# Nanobody design against a Planktothrix serta protein

The target is the putative restriction endonuclease domain-containing protein from Planktothrix serta, possibly a single domain of it.

Target sequence: MADMKADIEVLDIYYYPDVIVTCDPRDREFQYFKRYPKLIIEVISPGTEGFDRGKKFEDYRHLDTLKEYVLIAQDRSSVECFRKNSEGLWVLYPYSSGQEIYLESLDFRCSINDIYEDVEFQVTT

Starting nanobody, numbered sequentially along the chain: QVQLVESGGGLVQAGGSLRLSCAASGFTISKAFNHWYRQAPGKEREWVAAINGRRGSTHYADSVKGRFTISRDNAKNTVYLQMNSLKPEDTAVYYCNVFTLGLSSGLGMYWGQGTQVTVSA

Predicted structure:
């Protein structure tokens, strides 16, 4: 199975997001990439967090259809949803243990605890 | 391999009832977020109902609240949509959707092929 790319055409670059969701009919014709996603989810590690939060997110914001960018931490119960509002501003909605995330682009709800079910975090000294 | 197979659609008169089924294979529905969507001709796909996670919490679009009930049978790995008091506006292709958003269980979104529901006046 080929990994699905996010094609940022104006920048001539690709990324491989952990989840990419599109409802745009124009994306039906592309087998290995999507250009018009409404949601991107990245699972972040300590080694990639700076890039995923910084440059990668900056590049993804060139995708005019993108409404939500979600970061799921691997080392703690932390999920951050960046959501584009009607004024074009990106607003951060943080979620942690005991909370329920809402993904407005999908009208989707789930518990943060369910995302982290059976996950053990390593304690660093 | 994840597969979702919808059934139970058909033609029904306004005021009638139908029960849709979504049989899942390749994953466990009790650990997933299960949705019904629908798409009428010429319209965008719209969300209808959800049953989520191990707790099985249910959610409904305002247009179907009180008329539709989502449920699941974990032993049969099947999600249901009971549709009562059907209206012509409910005419659409109904899609089963599974969204897995778990770090240990995997991330992904899967769709069934759809089942046609037609409500005549």
């Amino acid at each position: 199975m080929a990994d699905m790319k996010a094609d940022i055409e104006v920048l001539d670059i690709y990324y491989y997001p952990d989840v990419i969701v599109t409802c745009d009919p124009r994306d039906r014709e592309f087998q290995y990439f999507k250009r018009y996603p409404k949601l991107i989810i990245e699972v972040i590690s300590p080694g990639t967090e700076g890039f995923d939060r910084g440059k990668k997110f900056e590049d993804y914001r060139h995708l005019d259809t993108l409404k939500e960018y979600v970061l799921i931490a691997q080392d703690r119960s932390s999920v951050e949803c960046f959501r584009k509002n009607s004024e074009g501003l990106w607003v951060l909605y943080p979620y942690s243990s005991g909370q329920e995330i809402y993904l407005e682009s999908l009208d989707f709800r789930c518990s943060i605890n369910d995302i982290y079910e059976d996950v053990e975090f390593q304690v660093t000294t | 391999q994840v597969q979702l197979v919808e059934s139970g659609g058909g033609l029904v008169q306004a005021g009638g009832s139908l029960r849709l089924s979504c049989a899942a294979s390749g994953f466990t529905i009790s650990k997933a977020f299960n949705h019904w969507y629908r798409q009428a001709p010429g319209k965008e796909r719209e969300w209808v109902a959800a049953i989520n996670g191990r707790r099985g919490s249910t959610h409904y679009a305002d247009s179907v609240k009180g008329r539709f009930t989502i449920s699941r049978d974990n032993a049969k790995n099947t999600v249901y949509l009971q549709m009562n008091s059907l209206k012509p506006e409910d005419t659409a292709v109904y899609y089963c959707n599974v969204f897995t958003l778990g770090l240990s269980s995997g991330l992904g979104m899967y769709w069934g092929q759809g089942t046609q529901v037609t409500v005549s006046a």

All structures and binding outcomes here are computed predictions, and none has been measured.

## Trial 1: F33L and L103V

With F33L and L103V, predicted binding weakens. In the starting design, the binder's F33 in CDR1 rests against target F108, C110 and D114. Its L103 in CDR3 nestles among target V43, I72, Y116 and V119 and makes a backbone hydrogen bond with target I115.

Both replacements are hydrophobic but smaller, and the variant cannot be placed reliably on the target. This trial alone cannot say which mutation matters. The starting design remains the template, the best design so far.

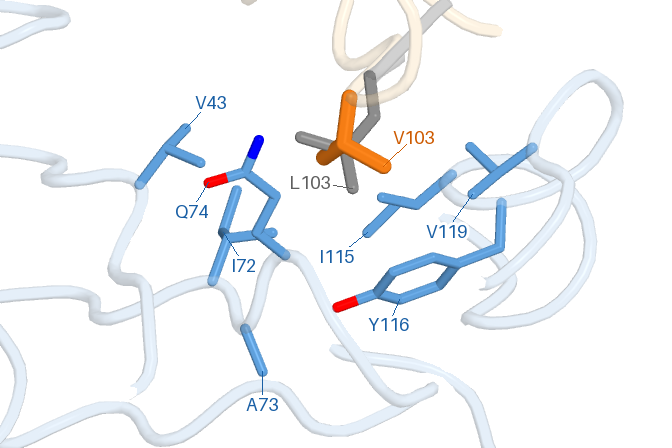
L103V near target V43, I72, Y116 and V119, with the old side chain in gray, the new one in orange and target residues in blue. The close-ups each come from a single predicted structure, whose polar contacts are dashed; the discussion ignores those that don't recur across predictions.

## Trial 2: F99D

What F99D does to predicted binding is weaken it. The binder's F99 in CDR3 lies against target L106 and F108, and with aspartate there, no dependable complex emerges. Trading an aromatic ring for a small, charged group probably leaves this nonpolar surface poorly covered and the charge without a partner. The mutation is dropped.

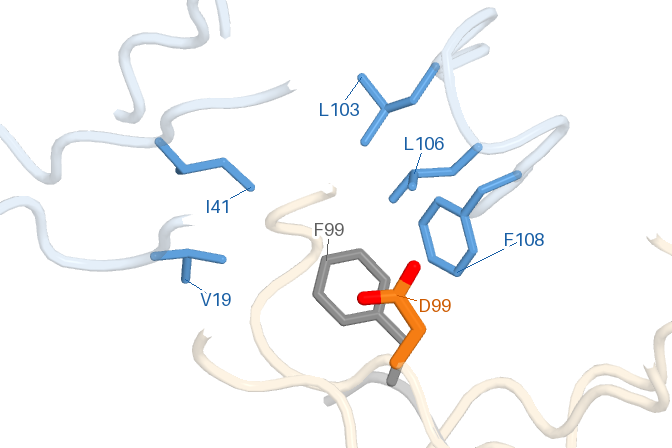
F99D laid onto the template's pose, near target I41, L103, L106 and F108.

## Trial 3: L101V

With L101V, this binder is predicted to grip the target worse. Its L101 in CDR3 contacts target I72, F108 and I115, whereas the valine variant has no well-defined position on the target. Valine is shorter and branches closer to the backbone, so it may not reach all three residues in this binding mode. The template keeps leucine.

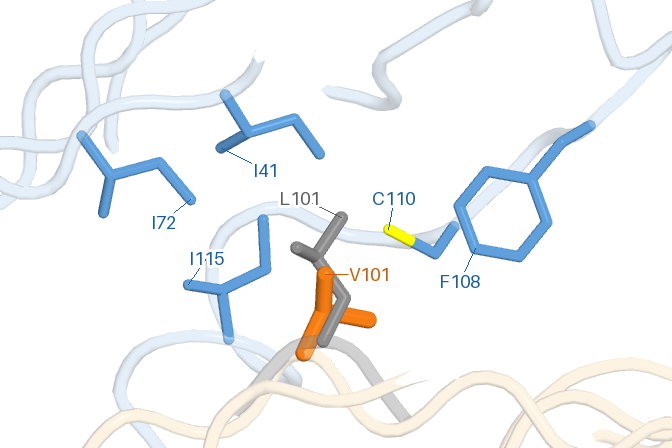
L101V beside target I72, F108 and I115.

## Trial 4: L101D and L103N

The L101D and L103N changes together seem to do little to predicted binding. Two CDR3 leucines that lie against hydrophobic target residues become polar, and neither replacement holds a lasting contact.

The binder settles differently. Its Y37 gains a hydrogen bond to the backbone of target D107, its W47 meets target R109 and its N52 meets target D114. It loses the hydrogen bond from N52 to the target R109 backbone and the salt bridge from R54 to target E117. The new arrangement may compensate for the missing leucines, so the tie does not show that the original site accepts polar groups. The template is unchanged.

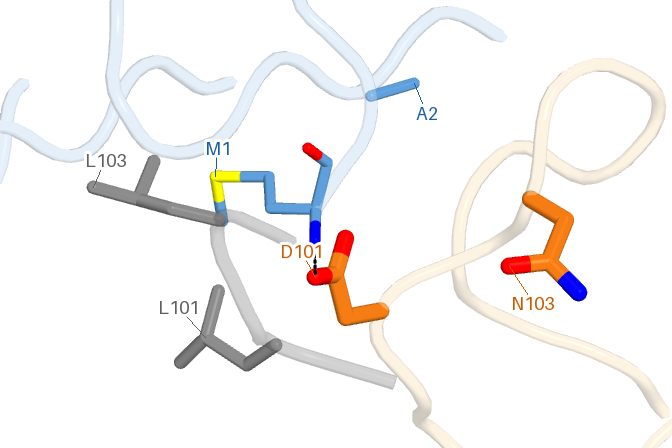
L101D and L103N with the old binder laid onto the new pose, near target M1 and A2.

## Trial 5: F33L

The F33L variant is predicted to engage the target far more strongly than the template does. Where phenylalanine touches target F108, C110 and D114, leucine keeps only F108, and the binder repositions. Its K31 now forms salt bridges with target D114 and E117. Its H35 leaves target F108, and its Y37 and N52 lose their hydrogen bonds to the backbone of target L106 and R109, respectively.

The smaller side chain may let CDR1 sit where its lysine can reach the acidic pair. F33L joins the template, and its success alone points to L103V as the harmful mutation in trial 1.

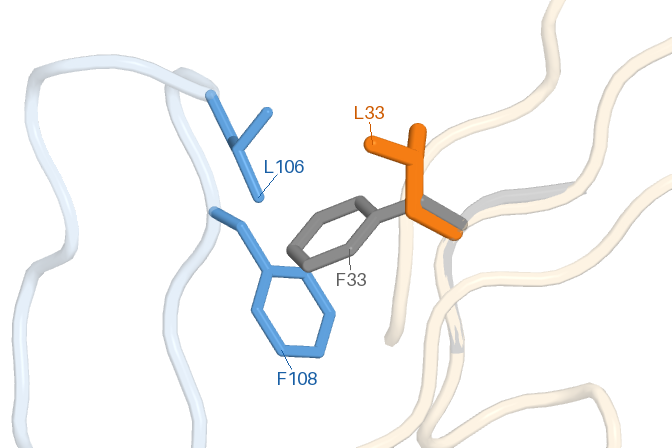
F33L near target L106 and F108, with the old binder laid onto the new pose.

## Trial 6: A32T and N52G

Relative to the template, the variant with A32T and N52G is predicted to bind worse. Binder position 32 in CDR1 only grazes target F108, as either alanine or threonine. In CDR2, N52 now hydrogen bonds to the backbone of target D107, and glycine gives up that contact.

Elsewhere, binder F99 exchanges target L39 for I41, binder L101 reaches target L103, and binder S104 gains a hydrogen bond to the target E117 backbone. These mixed changes single out neither mutation, and both are dropped.

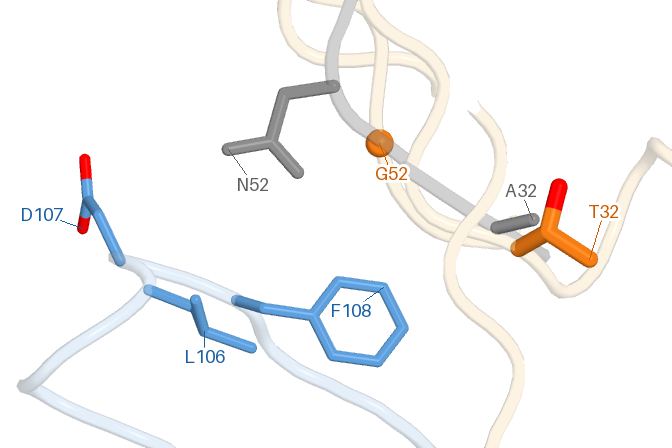
A32T and N52G near target L106, D107 and F108.

## Trial 7: A32P and S104G

With A32P and S104G, predicted binding weakens sharply. Proline, like alanine, just brushes target F108. The binder's S104 in CDR3 rests on target D118, while glycine only skims I115, E117 and V119. New contacts from binder E44 to target P25 and binder F99 to target I41 do not make up the difference.

Proline could strain CDR1 and glycine could loosen CDR3, but their effects cannot be separated. Neither is kept.

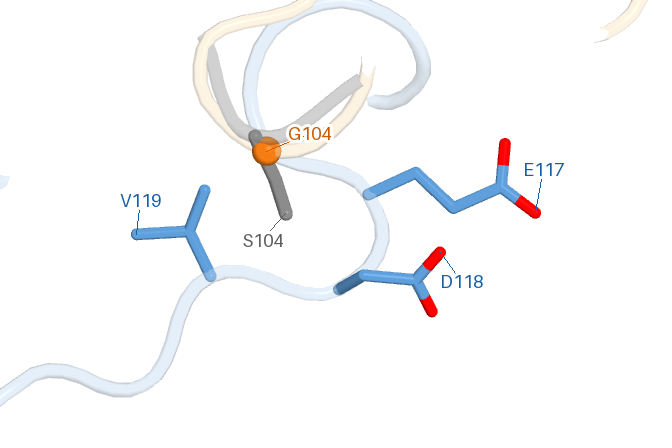
S104G beside target E117, D118 and V119.

## Trial 8: L103K and M109Y

What L103K and M109Y do to predicted binding is weaken it greatly. In the template, binder L103 still occupies the site formed by target V43, I72, Y116 and V119, while binder M109 in CDR3 lightly touches target V21. The variant finds no reliable placement.

A charged lysine is a plausible misfit in that hydrophobic site, although the bulkier tyrosine may contribute. The template stands.

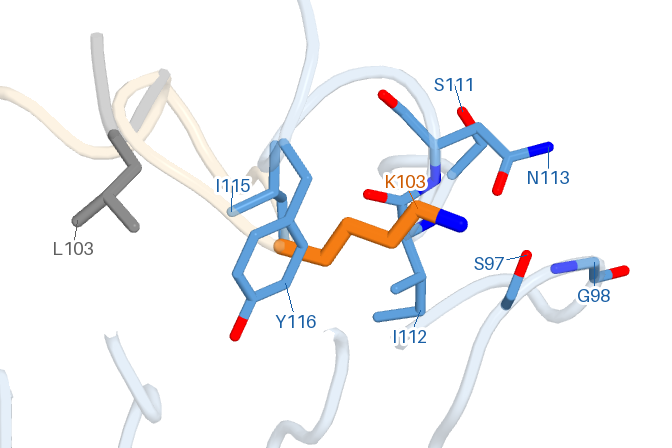
L103K laid onto the template's pose, near target I112, N113, I115 and Y116.

## Trial 9: T58I

With T58I, this binder is predicted to grip the target much worse. Neither residue at this CDR2 position keeps in touch with the target. Binder N52 loses its hydrogen bond to the target D107 backbone, while binder S104 gains one to the E117 backbone.

An indirect effect on CDR2 in this template is possible, but the contacts do not explain so large a drop. The template keeps threonine.

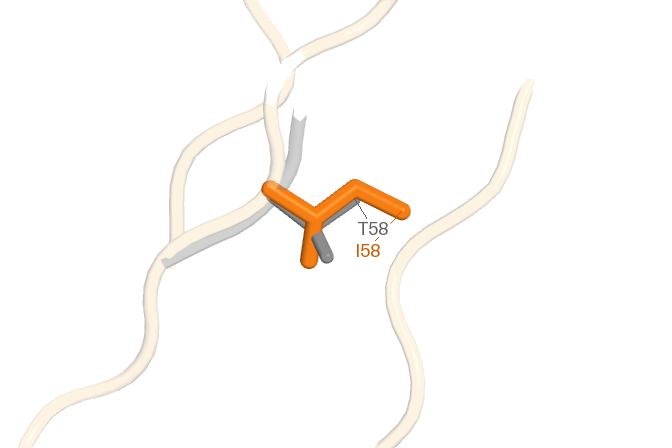
T58I with the old binder laid onto the new pose and no target residue close enough to draw.

## Trial 10: G53V and L103D

The G53V and L103D changes seem to hurt predicted binding badly. The binder's G53 in CDR2 makes glancing contact with target F108, and its L103 fills the hydrophobic site by target I72 and Y116. After the mutations, the complex is too uncertain to read.

Aspartate would be costly to bury there, and valine could crowd CDR2, so either may be responsible. Both are dropped.

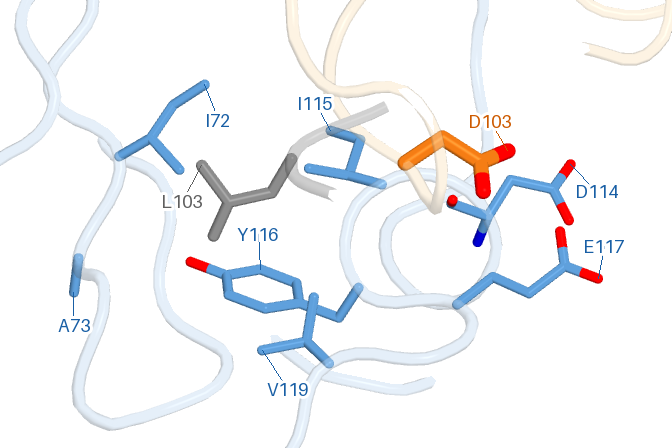
L103D laid onto the template's pose, near target I72, I115, Y116 and V119.

## Trial 11: N52S and G102S

The variant with N52S and G102S is predicted to engage the target more strongly than the template does. Binder position 52 gives up its hydrogen bond to the target D107 backbone and lightly contacts F108. Position 102 in CDR3 brushes target D114 and I115 both before and after. Binder S104 gains the hydrogen bond to the target E117 backbone, and binder R55 is no longer close to the like-charged target R109.

Less repulsion or a steadier CDR3 could help, though neither serine is tested alone. The S104 bond is not a sufficient explanation, since it also appears in trials 6 and 9. Both mutations enter the template.

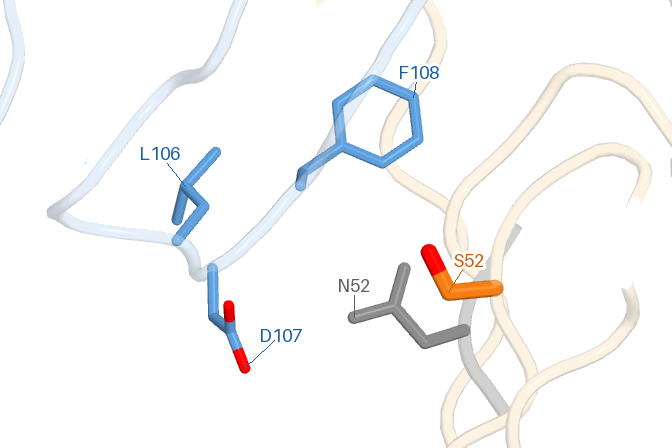
N52S near target L106, D107 and F108.

## Trial 12: T100N and S105V

Relative to the template, the variant with T100N and S105V is predicted to bind about the same. Neither CDR3 position makes a persistent target contact before or after, which may be why the changes are tolerated. Binder R55 gains a salt bridge with target E100, while binder L107 loses contact with target V19. The template stays as it is.

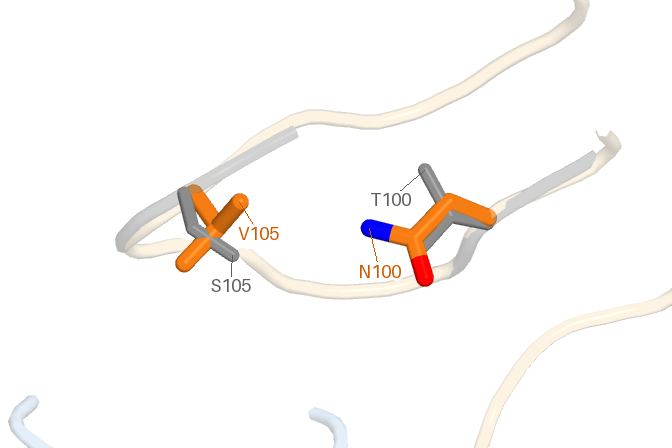
T100N and S105V, with no target residue near enough to show.

## Trial 13: L101D

With L101D, predicted binding weakens severely. The binder's L101 now lies against target C110 and I115, and the aspartate variant yields no trustworthy complex.

Together with L101V, this suggests that the binding mode needs a nonpolar side chain with leucine's reach. The same aspartate is tolerated in trial 4, but on an earlier template, alongside L103N and with the binder repositioned. Leucine stays.

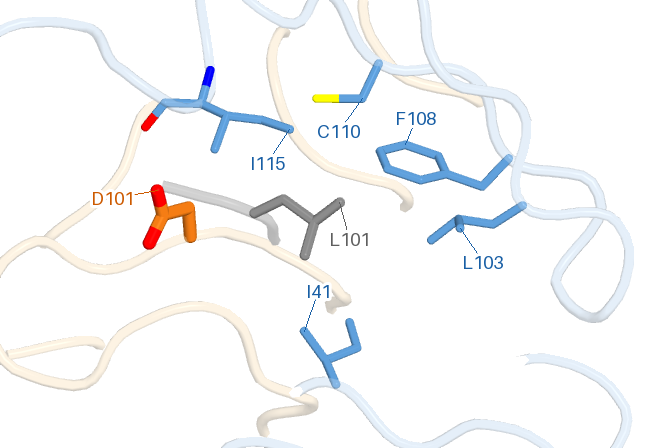
L101D laid onto the template's pose, near target F108, C110 and I115.

## Trial 14: I29V and T58I

What I29V and T58I do to predicted binding is strengthen it. Neither binder position, 29 in CDR1 or 58 in CDR2, holds a regular target contact before or after. Binder R55 gains a salt bridge with target E100 but again approaches target R109, and binder L107 leaves target V19.

Trial 12 shows the same salt bridge without a gain, so the contacts leave this result unexplained. T58I does poorly in trial 9, suggesting that its effect depends on I29V or on the two serines added since. Both mutations are carried forward.

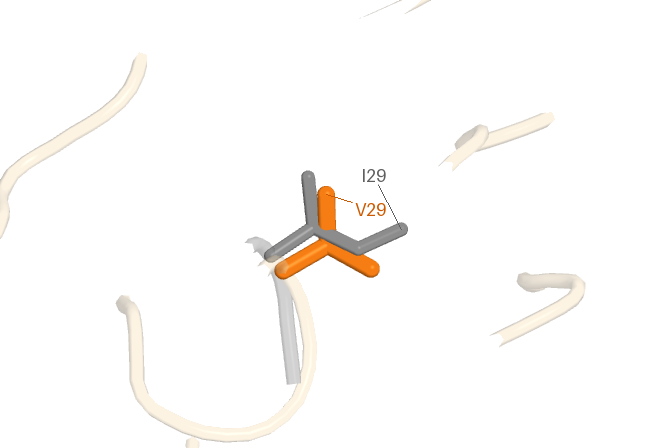
I29V, with no target residue within drawing range.

## Trial 15: S105L

With S105L, this binder is predicted to grip the target worse. Neither serine nor leucine at this CDR3 position stays against the target, and the one new contact is between framework E44 and target R28.

Leucine may add exposed hydrophobic bulk for no return, although the smaller valine is tolerated in trial 12. The contacts offer no clear cause, and the template keeps serine.

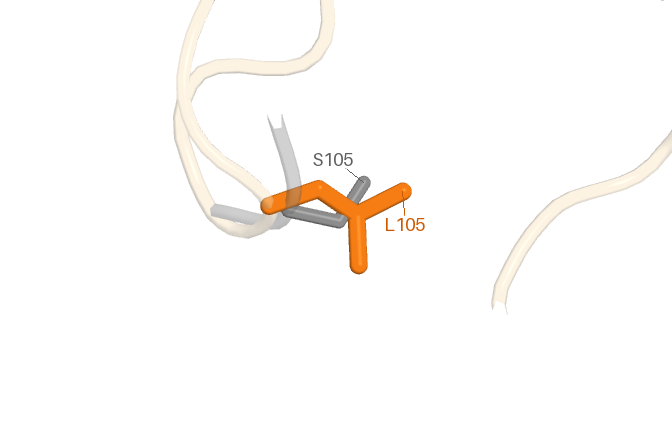
S105L, with no target residue close enough to appear.

## Trial 16: S102I and L103S

The S102I and L103S changes seem to hurt predicted binding greatly. The binder's S102 only grazes target D114 and I115, while its L103 contacts target V43, I72, Y116 and V119 and bonds to the I115 backbone. The variant has no convincing position on the target.

Serine probably leaves the hydrophobic site underfilled, and isoleucine may crowd the neighboring backbone. Their shares are unknown, and neither is kept.

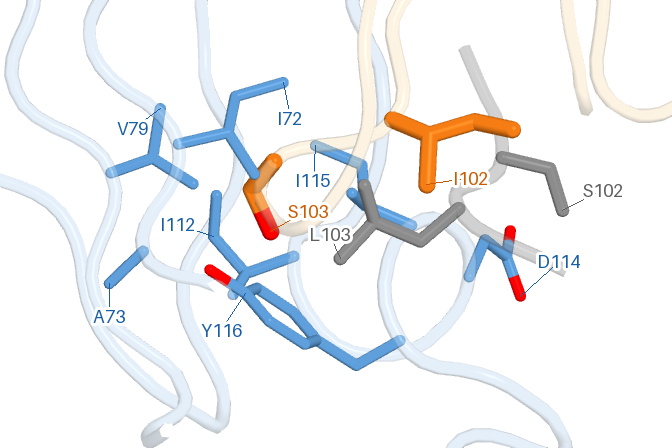
S102I and L103S laid onto the template's pose, near target I72, D114, I115 and Y116.

## Final design

The best design overall comes from trial 14 and carries I29V, F33L, N52S, T58I and G102S. It is predicted to bind far better than the starting nanobody, and its interface is modelled with confidence.

Final sequence: QVQLVESGGGLVQAGGSLRLSCAASGFTVSKALNHWYRQAPGKEREWVAAISGRRGSIHYADSVKGRFTISRDNAKNTVYLQMNSLKPEDTAVYYCNVFTLSLSSGLGMYWGQGTQVTVSA

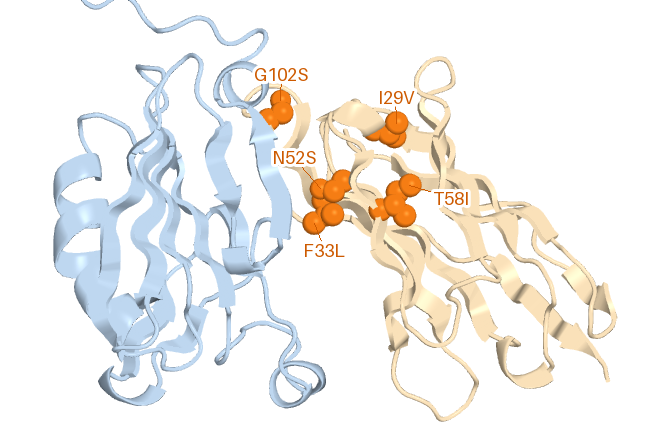
The final complex, with the target in pale blue, the binder in pale orange and the side chains that differ from the start as orange spheres.

## What this target wants from a binder

The predictions favor three large hydrophobic side chains in CDR3. Binder F99 covers target V21, L39, L103, L106 and F108, and binder L101 meets target I72, C110 and I115. Binder L103 sits among target V43, I72, Y116 and V119 while its backbone bonds to I115. Next to it, the small, polar S104 touches target D118 and bonds to the E117 backbone. In CDR1, leucine at position 33 is favored over phenylalanine against target F108, the one gain traced to a single mutation.

Around this core, the model pairs opposite charges. Binder K31 meets target D114 and E117, binder R54 meets D114, binder R55 meets E100 despite the nearby R109, and binder E44 meets R28. None of these binder residues is mutated, so their individual value is untested.

The predictions argue against shortening binder residues 99, 101 and 103 or making them polar or charged. The only such variant that holds level binds in a shifted arrangement, and the evidence at 103 comes entirely from paired mutations. Positions away from the target, such as binder 58 and 105, can still change predicted binding, so mutations there are best judged in the template that will carry them.